Researcher: The target is a lipocalin-like domain-containing protein from Gemmatimonadota: MRRLAMFALVSTLAACSMDSTGPNGSVAGTYTLQRINGQTLPYTFSSGLRLTSDELTLMSDGTYQDVSRYSDGTSFVDDGDYSEYNGAITFYSSTGETIQGSVSGNVLTQVLNNYTQVFQRN

The starting nanobody is: DVQLQESGGGLVQAGGSLRLSCAASGSTSSIYKMGWWRQAPGKEREFVARIGIGGDTLLADSVKGRFTISIDSAENTLALQMNRLKPEDTAVYYCFAKARGLYWGQGTQVTVSS

In silico complex, binder last:
């Protein structure tokens, strides 16, 4: 998915609204994962895999990159496009899934069925 | 490289169930996401479900409550349990795996008759 949900026909109105609700009026930036289901990192999944850090970067061109790092030294990168309006954000992963979330001030919350992930902007 | 082999497709009556499997082989240690896409005749591929290495799952809205995705980590085998099947679920189902690249299987046909 290389397309941007960039300034489509309503993007100007959404951008003005978002400018009034965020610290700098833009959601672009780097967000560091703080909690999964209310628990701080490191977080151990049922598989035994232990997540030690996760950084989510929202680029101004409407793309994102999410870098996760685990205690065994491995790291993974997910990427795709995102769209945002009025604090609602949708991620369109390169593997085709759509992930819903919200941004309020410097806090980004992303909901995956069994997991609520809370990120703080750096 | 990663090789993926789907199985379990077939013909089933509406309301029935099928279980798809996907066996991964090759360089599997770098896989961090596996899932399913489907393609009905004349339509673009559609995301169905995926599961991450932490066990987190995500299903498309059209299949939530009817399909379940799981992985047997000991065998690197992905499964898709499909219940309450509808004719609209008729498609070729493709397994995918994401590592450094995105890998796809050859697909397995699912046909749901009314």
């Amino acid at each position: 998915m290389r397309r941007l949900a960039m300034f489509a026909l309503v993007s100007t109105l959404a951008a003005c609204s978002m400018d009034s609700t965020g610290p700098n009026g833009s959601v672009a930036g780097t967000y560091t994962l703080q909690r999964i289901n209310g628990q701080t990192l490191p977080y151990t999944f049922s598989s035994g895999l232990r997540l030690t850090s996760d950084e989510l970067t929202l680029m101004s061109d409407g793309t994102y990159q999410d870098v996760s790092r685990y205690s065994d030294g491995t790291s993974f990168v997910d990427d795709g496009d995102y769209s945002e309006y009025n604090g609602a954000i949708t991620f369109y992963s390169s593997t085709g899934e759509t992930i819903q979330g919200s941004v309020s001030g410097n806090v980004l919350t992303q909901v995956l069925n069994n997991y609520t992930q809370v990120f703080q902007r750096n | 490289d990663v090789q993926l082999q789907e199985s379990g497709g077939g013909l089933v009556q509406a309301g029935g169930s099928l279980r798809l499997s996907c066996a991964a082989s090759g360089s599997t240690s770098s896989i961090y996401k596996m899932g399913w896409w489907r393609q009905a005749p004349g339509k673009e591929r559609e995301f169905v479900a995926r599961i991450g290495i932490g066990g987190d799952t995500l299903l498309a809205d059209s299949v939530k409550g009817r399909f379940t995705i799981s992985i047997d980590s000991a065998e690197n085998t992905l499964a898709l349990q499909m219940n309450r099947l509808k004719p609209e679920d008729t498609a070729v189902y493709y397994c995918f795996a994401k590592a450094r690249g995105l890998y796809w299987g050859q697909g397995t046909q699912v046909t749901v008759s009314s």

Modeller: None of these binders has been made or tested; all structures and binding effects are predictions.

Researcher: Numbering each chain sequentially, binder R100 lies in CDR3 and has no lasting contact with the target. Is R100S good or bad for binding?

Modeller: Good, by prediction, so S100 is carried forward. Serine makes no stable contact either, but binder K98 gains a salt bridge to target D79. Removing a nearby positive charge may help that lysine settle against the acid.

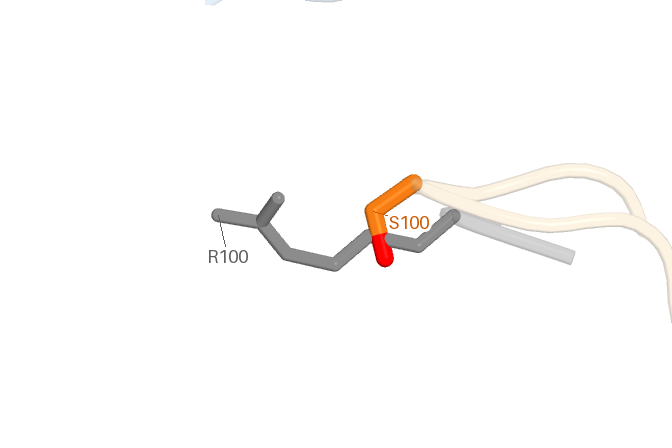
R100S, with the old side chain gray and the new one orange; target residues, otherwise blue, are too distant to appear. Dashes in these pictures mark polar contacts in a single prediction; some don't hold up in repeat predictions, and the text doesn't count them.

Researcher: Binder K33 in CDR1 forms salt bridges with target D78 and E97, hydrogen-bonds to S93 and T95, and rests against T95. What's K33V likely to do to binding?

Modeller: Likely diminish it greatly, so K33 stays. No reliable binding arrangement emerges. Valine is short and uncharged, and presumably cannot replace an amino group that links two acids and two polar neighbours.

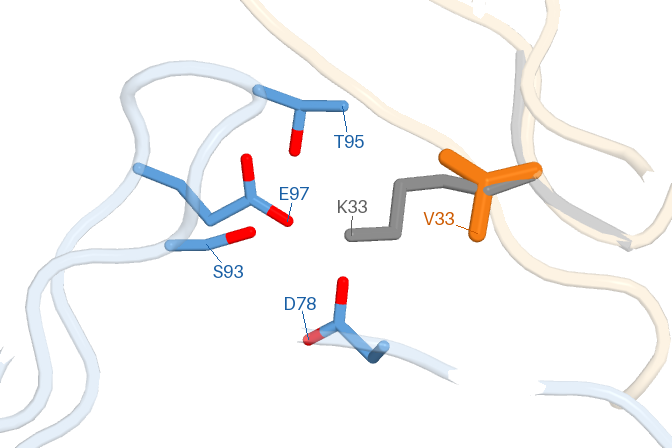
K33V laid onto the earlier design's pose, with target D78, S93, T95 and E97.

Researcher: Binder Y32, also in CDR1, lies against target F76 and hydrogen-bonds to the backbone of V77. How should Y32K compare with the best design so far?

Modeller: Binding is likely to be severely impaired, and the change is dropped. The variant cannot be placed on the target with confidence. A flexible, charged lysine is probably a poor substitute for a ring beside F76.

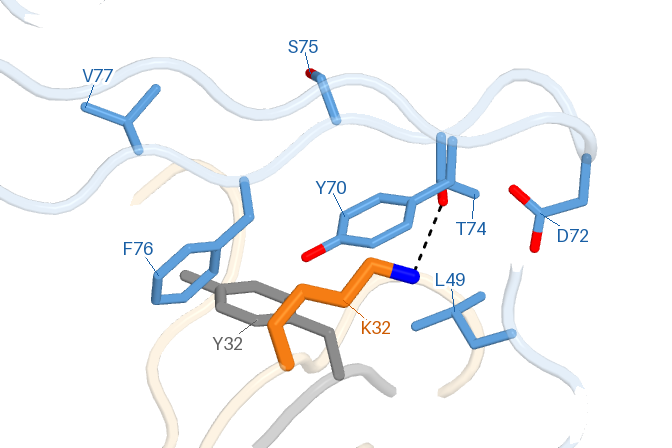
Y32K, with target residues including Y70, D72, F76 and V77.

Researcher: In CDR2, binder I53 touches target L49 and F76. Which direction does binding move with I53W?

Modeller: Downward in the prediction, so I53 remains. Tryptophan keeps the contact with L49 but loses F76. Both side chains are hydrophobic, which suggests that the broad, rigid ring has the less suitable shape.

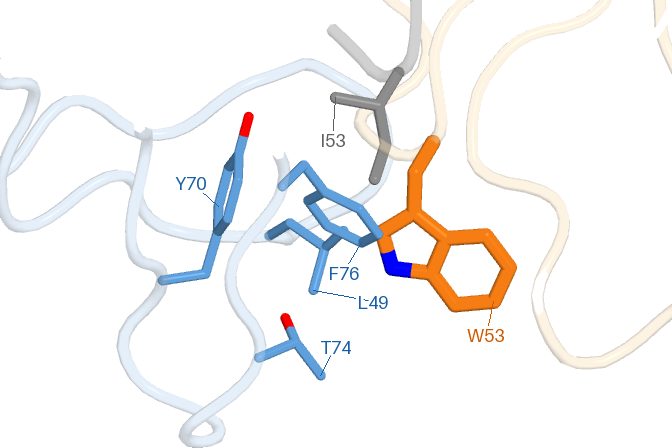
I53W, with target L49, Y70, T74 and F76.

Researcher: Binder R50 in CDR2 makes a salt bridge with target E97. Assume R50T is introduced. Is binding predicted to drop?

Modeller: Yes, it's predicted to drop steeply, and R50 is retained. There is no dependable model of this complex. Threonine has neither arginine's charge nor its reach, so losing the salt bridge is a plausible cause.

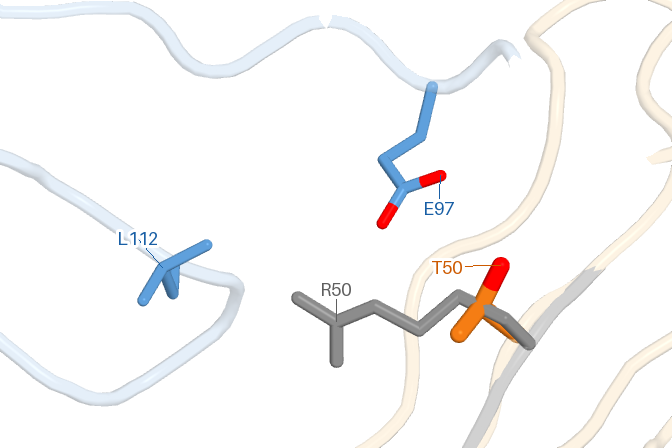
R50T superimposed on the earlier design's pose, with target E97 and L112.

Researcher: Binder Y32 contacts target F76 and V77, while binder F96 in CDR3 sits against target T95. Are Y32W and F96N together expected to increase affinity?

Modeller: No, a large decrease is expected, and neither is kept. The binder's placement becomes uncertain. Tryptophan lacks tyrosine's hydroxyl and asparagine removes a ring from beside T95, but either change, or both, could be responsible.

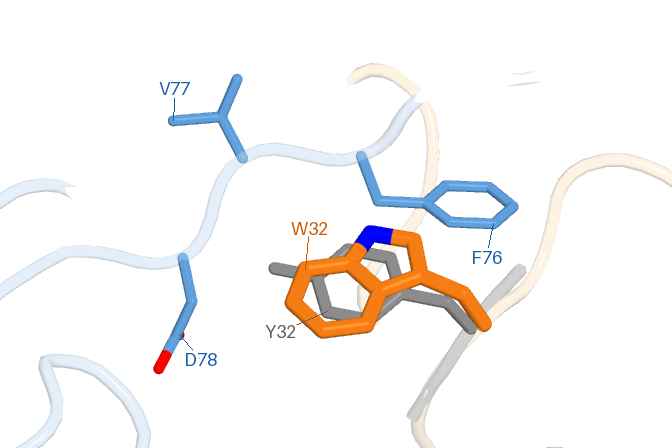
Y32W laid onto the earlier design's pose, with target F76, V77 and D78.

Researcher: Back at binder K33, which links target D78, E97, S93 and T95, is K33T good or bad for binding?

Modeller: Very bad, according to the prediction, so lysine stays. As with valine, no convincing complex forms. Offering a hydroxyl does not rescue a short side chain, which points to a need for lysine's length, its charge or both.

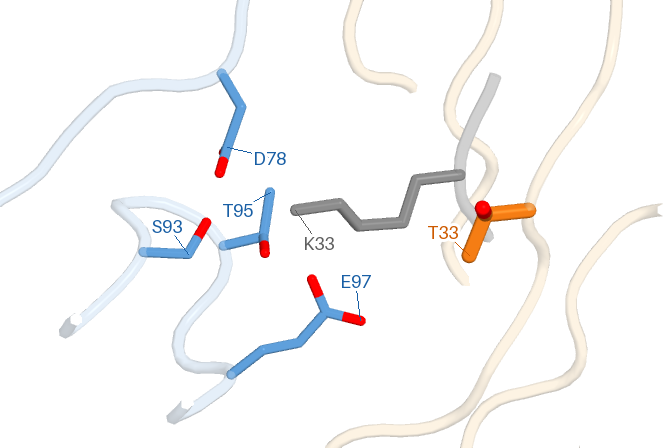
K33T, with target D78, S93, T95 and E97.

Researcher: Binder S30 in CDR1 only grazes target F76. Binder K98 in CDR3 pairs with target D79 and leans on T95. What are S30A and K98R together likely to do?

Modeller: Likely weaken binding sharply, so both are discarded. The modelled arrangement is too uncertain to read contacts from. Arginine preserves the charge, but its wider tip might fit poorly between D79 and T95. A contribution from S30A cannot be excluded.

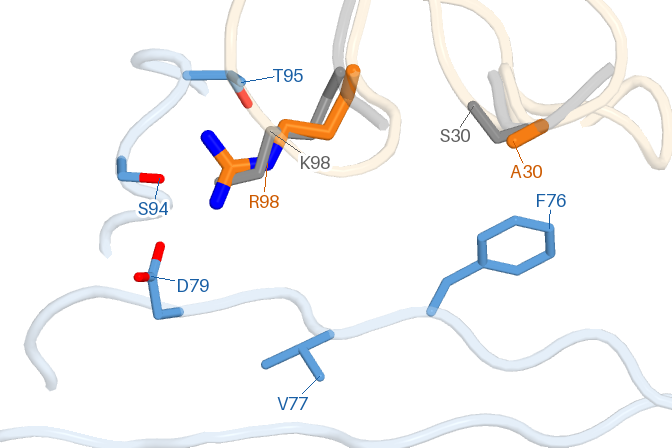
K98R and S30A overlaid on the earlier design's pose, with target F76, V77, D79, S94 and T95.

Researcher: Binder L58 in CDR2 rests on target E97, and binder F96 on target T95. What is expected of L58F with F96E, relative to the best design so far?

Modeller: Binding is likely to be much poorer, and neither change goes forward. No trustworthy pose appears. Glutamate would bring negative charge near target E97, and phenylalanine might crowd leucine's space, though the two effects cannot be separated.

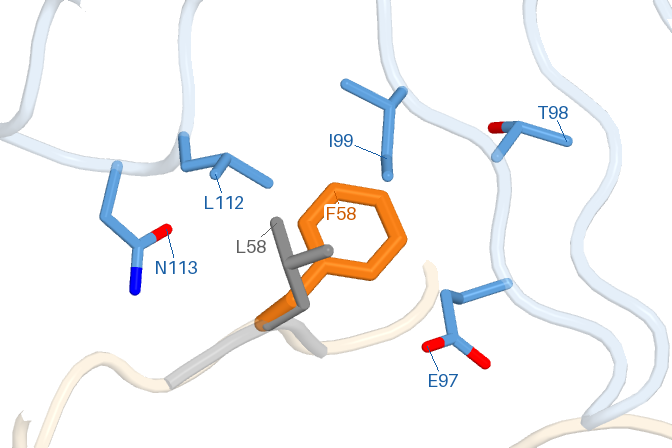
L58F laid onto the earlier design's pose, with target E97, T98, I99, L112 and N113.

Researcher: Binder Y32 has its ring against target F76 and its hydrogen bond to the V77 backbone. Which way does binding move with Y32S?

Modeller: Downward, as computed, so tyrosine stays. Serine still touches F76, but the bond to V77 disappears, as does one between binder T57 and target N113. The loss is milder than with lysine, perhaps because a small residue is accommodated even though it cannot match tyrosine's reach.

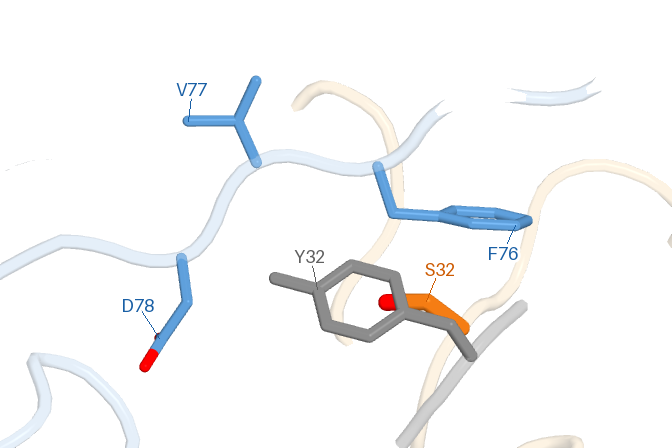
Y32S, with target F76, V77 and D78.

Researcher: Suppose K98L replaces the binder lysine that bridges to target D79 and touches T95. Is binding predicted to fall?

Modeller: Yes, it's predicted to fall a long way, and K98 is kept. The binder has no well-defined position. Leucine could supply nonpolar contact but cannot pair with D79. Alongside the arginine-containing variant, this suggests that charge and possibly shape matter here.

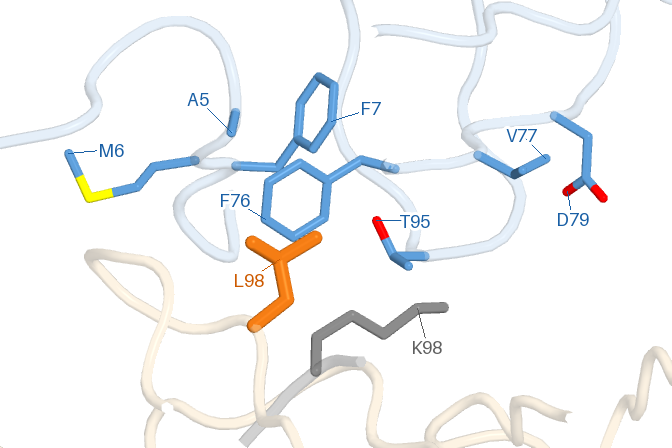
K98L, with target residues including F76, V77, D79 and T95.

Researcher: Binder F96 presses against target T95. Is F96Y expected to increase affinity?

Modeller: No, a decrease is expected, so F96 remains. The complex is too uncertain to show what tyrosine touches. Its added hydroxyl may be unwelcome at a nonpolar contact, which would also fit the paired variants carrying asparagine or glutamate here.

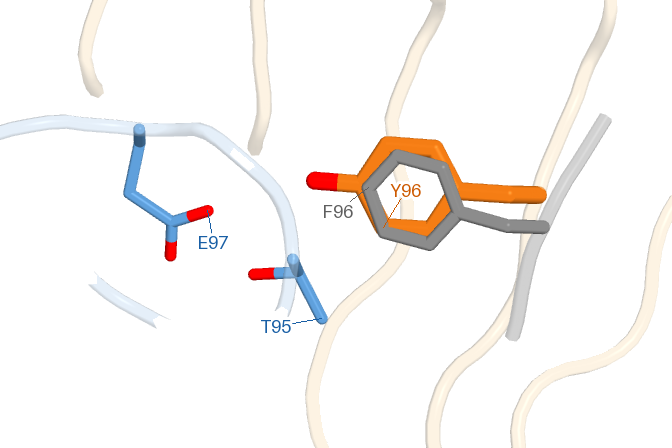
F96Y, with target T95 and E97.

Researcher: Binder G54 in CDR2 makes only glancing contact with target F45 and Y115. Is G54R good or bad for binding?

Modeller: Good, in the prediction, and it joins R100S in the best design so far. The arginine lies against target F45, forms a salt bridge with target D54, and hydrogen-bonds to Y70 and Q117. These additions apparently outweigh the loss of binder T57's backbone hydrogen bond to target N113.

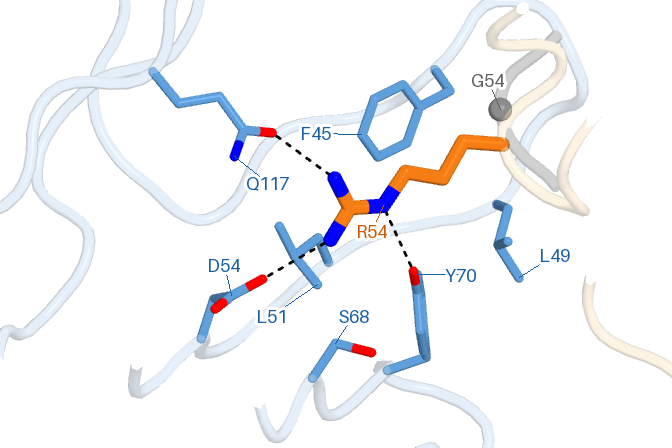
G54R, with target residues including F45, D54, Y70 and Q117.

Researcher: Binder R54 now reaches target F45, D54, Y70 and Q117, and binder Y32 still meets target F76 and V77. What is Y32L combined with the reversal R54G likely to do?

Modeller: Likely reduce binding greatly, so Y32 and R54 both stay. No credible docking arrangement results. Earlier designs dock with glycine at 54, which casts suspicion on the leucine, but this pair does not isolate it.

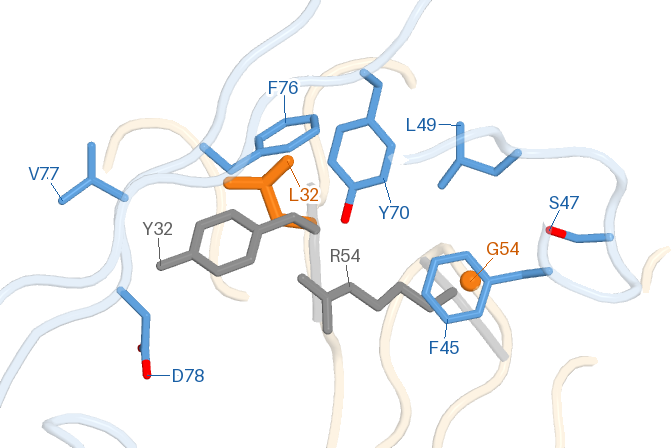
R54G and Y32L laid onto the earlier design's pose, with target residues including F45, Y70, F76 and V77.

Researcher: Neither binder G55 in CDR2 nor G101 in CDR3 touches the target consistently. How should G55I with G101D compare with the best design so far?

Modeller: Binding is likely to be greatly improved, and both are carried forward. Binder I55 nestles against target I36, Y115 and Q117, and its backbone hydrogen-bonds to Y70, while binder D101 has no persistent contact.

The binder also shifts. Its Y32 trades the F76 contact and V77 hydrogen bond for packing and a hydrogen bond with target D79, its K33 gains contact with F76, and its W37 stops packing against T95. Filling a largely hydrophobic patch with isoleucine is a plausible explanation, but D101 may contribute.

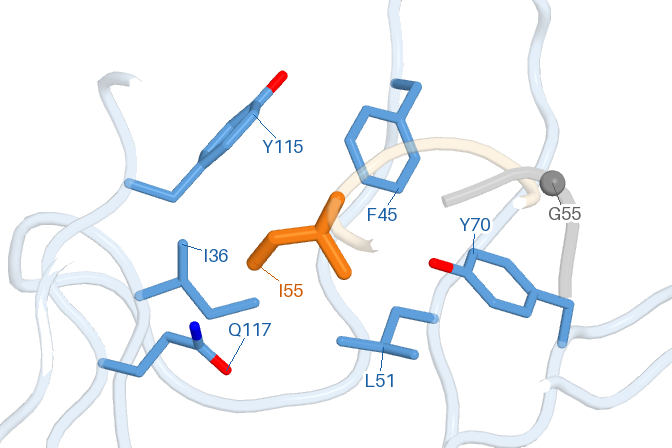
G55I, with the old binder laid onto the new pose, beside target I36, F45, L51, Y70, Y115 and Q117.

Researcher: In this arrangement, binder Y32 touches target V77 and D79 and hydrogen-bonds to D79. Which direction does binding move with Y32L alone?

Modeller: Sharply downward, by prediction, so Y32 is retained. The binding mode is unresolved. Hydrophobicity alone seems insufficient: leucine, lysine and serine all lack tyrosine's combination of a ring and a far-reaching hydroxyl.

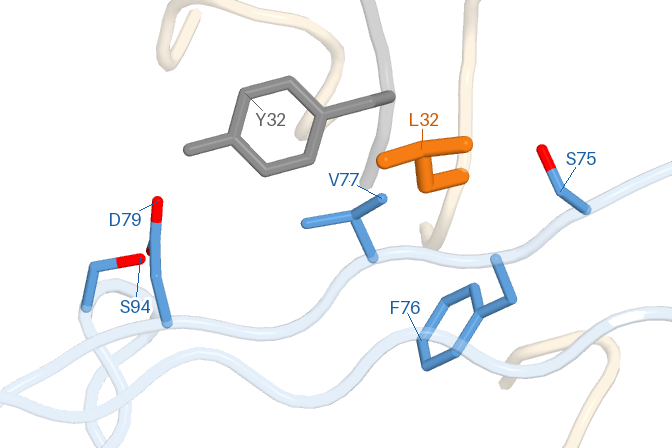
Y32L, with target S75, F76, V77, D79 and S94.

Researcher: Binder G52 in CDR2 just brushes target F76. If G52I is introduced, is binding predicted to drop?

Modeller: No, it's predicted to rise, and I52 is kept, although it has no stable target contact. The binder moves again. Its Y32 leaves target D79 for F76, its framework residues W37 and F47 gain packing against target T95 and G96 respectively, and its R50 loses contact with F76. Replacing a flexible glycine may reshape the loop, but the contacts do not establish the cause.

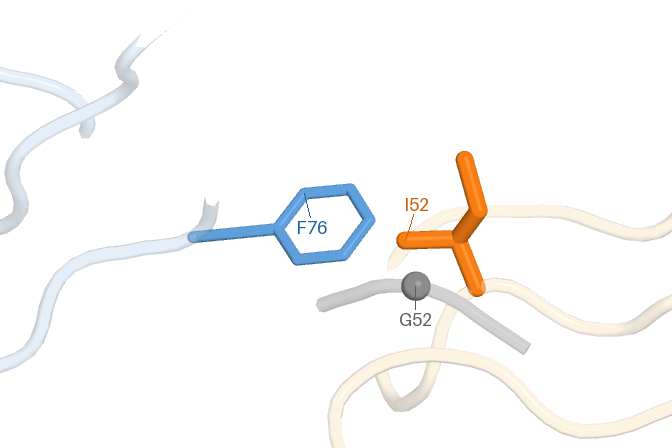
G52I, with target F76.

Researcher: Binder R50 still forms its salt bridge with target E97. Is R50K expected to increase affinity?

Modeller: No, a large decrease is expected, so arginine stays. Lysine keeps the salt bridge and also lies against E97, while binder I52 and I55 gain contact with target F76. These contacts do not explain the loss. With threonine also disfavored, arginine's reach or hydrogen-bonding geometry may matter beyond its charge.

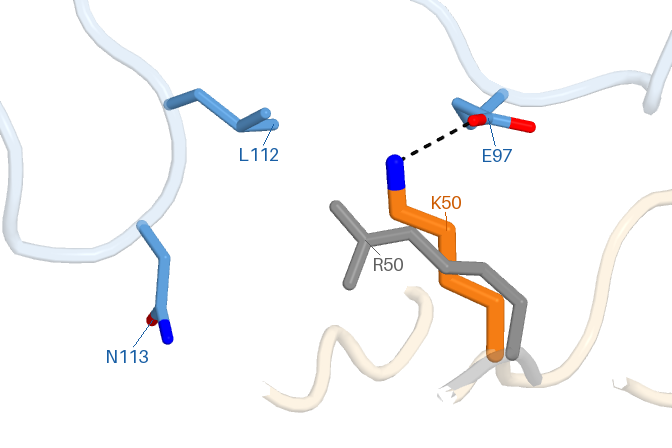
R50K, with target E97, L112 and N113.

Researcher: Which design is best overall?

Modeller: The one carrying G52I, G54R, G55I, R100S and G101D, which is predicted to bind far better than the start, with a confidently modelled interface. Its sequence is: DVQLQESGGGLVQAGGSLRLSCAASGSTSSIYKMGWWRQAPGKEREFVARIIIRIDTLLADSVKGRFTISIDSAENTLALQMNRLKPEDTAVYYCFAKASDLYWGQGTQVTVSS

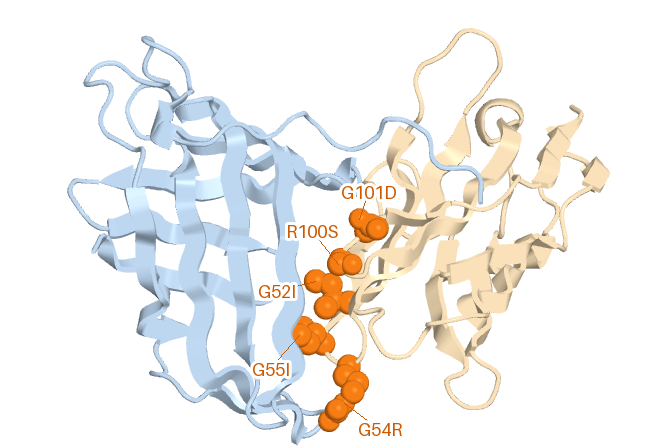
The final complex, with the target pale blue, the binder pale orange and side chains that differ from the start as orange spheres.

Researcher: What does this target want from a binder?

Modeller: The predictions favor particular positive side chains facing its acidic strands: binder K33 against target D78 and E97, R50 against E97, and K98 against D79. Around target T95 and G96, they favor binder F96, supported by W37 and F47, though those two are never varied. Tyrosine is preferred at binder position 32, beside target F76.

In CDR2, they favor designs with larger residues in place of three glycines. In the final complex, binder I55 covers target F45, L49 and Y70, while I52 seems to act indirectly. Binder R54 touches target L49 and hydrogen-bonds with S47, so its earlier salt bridge does not persist.

The predictions argue against neutralizing binder positions 33, 50 or 98, replacing Y32, making F96 more polar, or putting tryptophan at 53. Even conservative swaps deserve caution, since R50K and F96Y both lower predicted binding.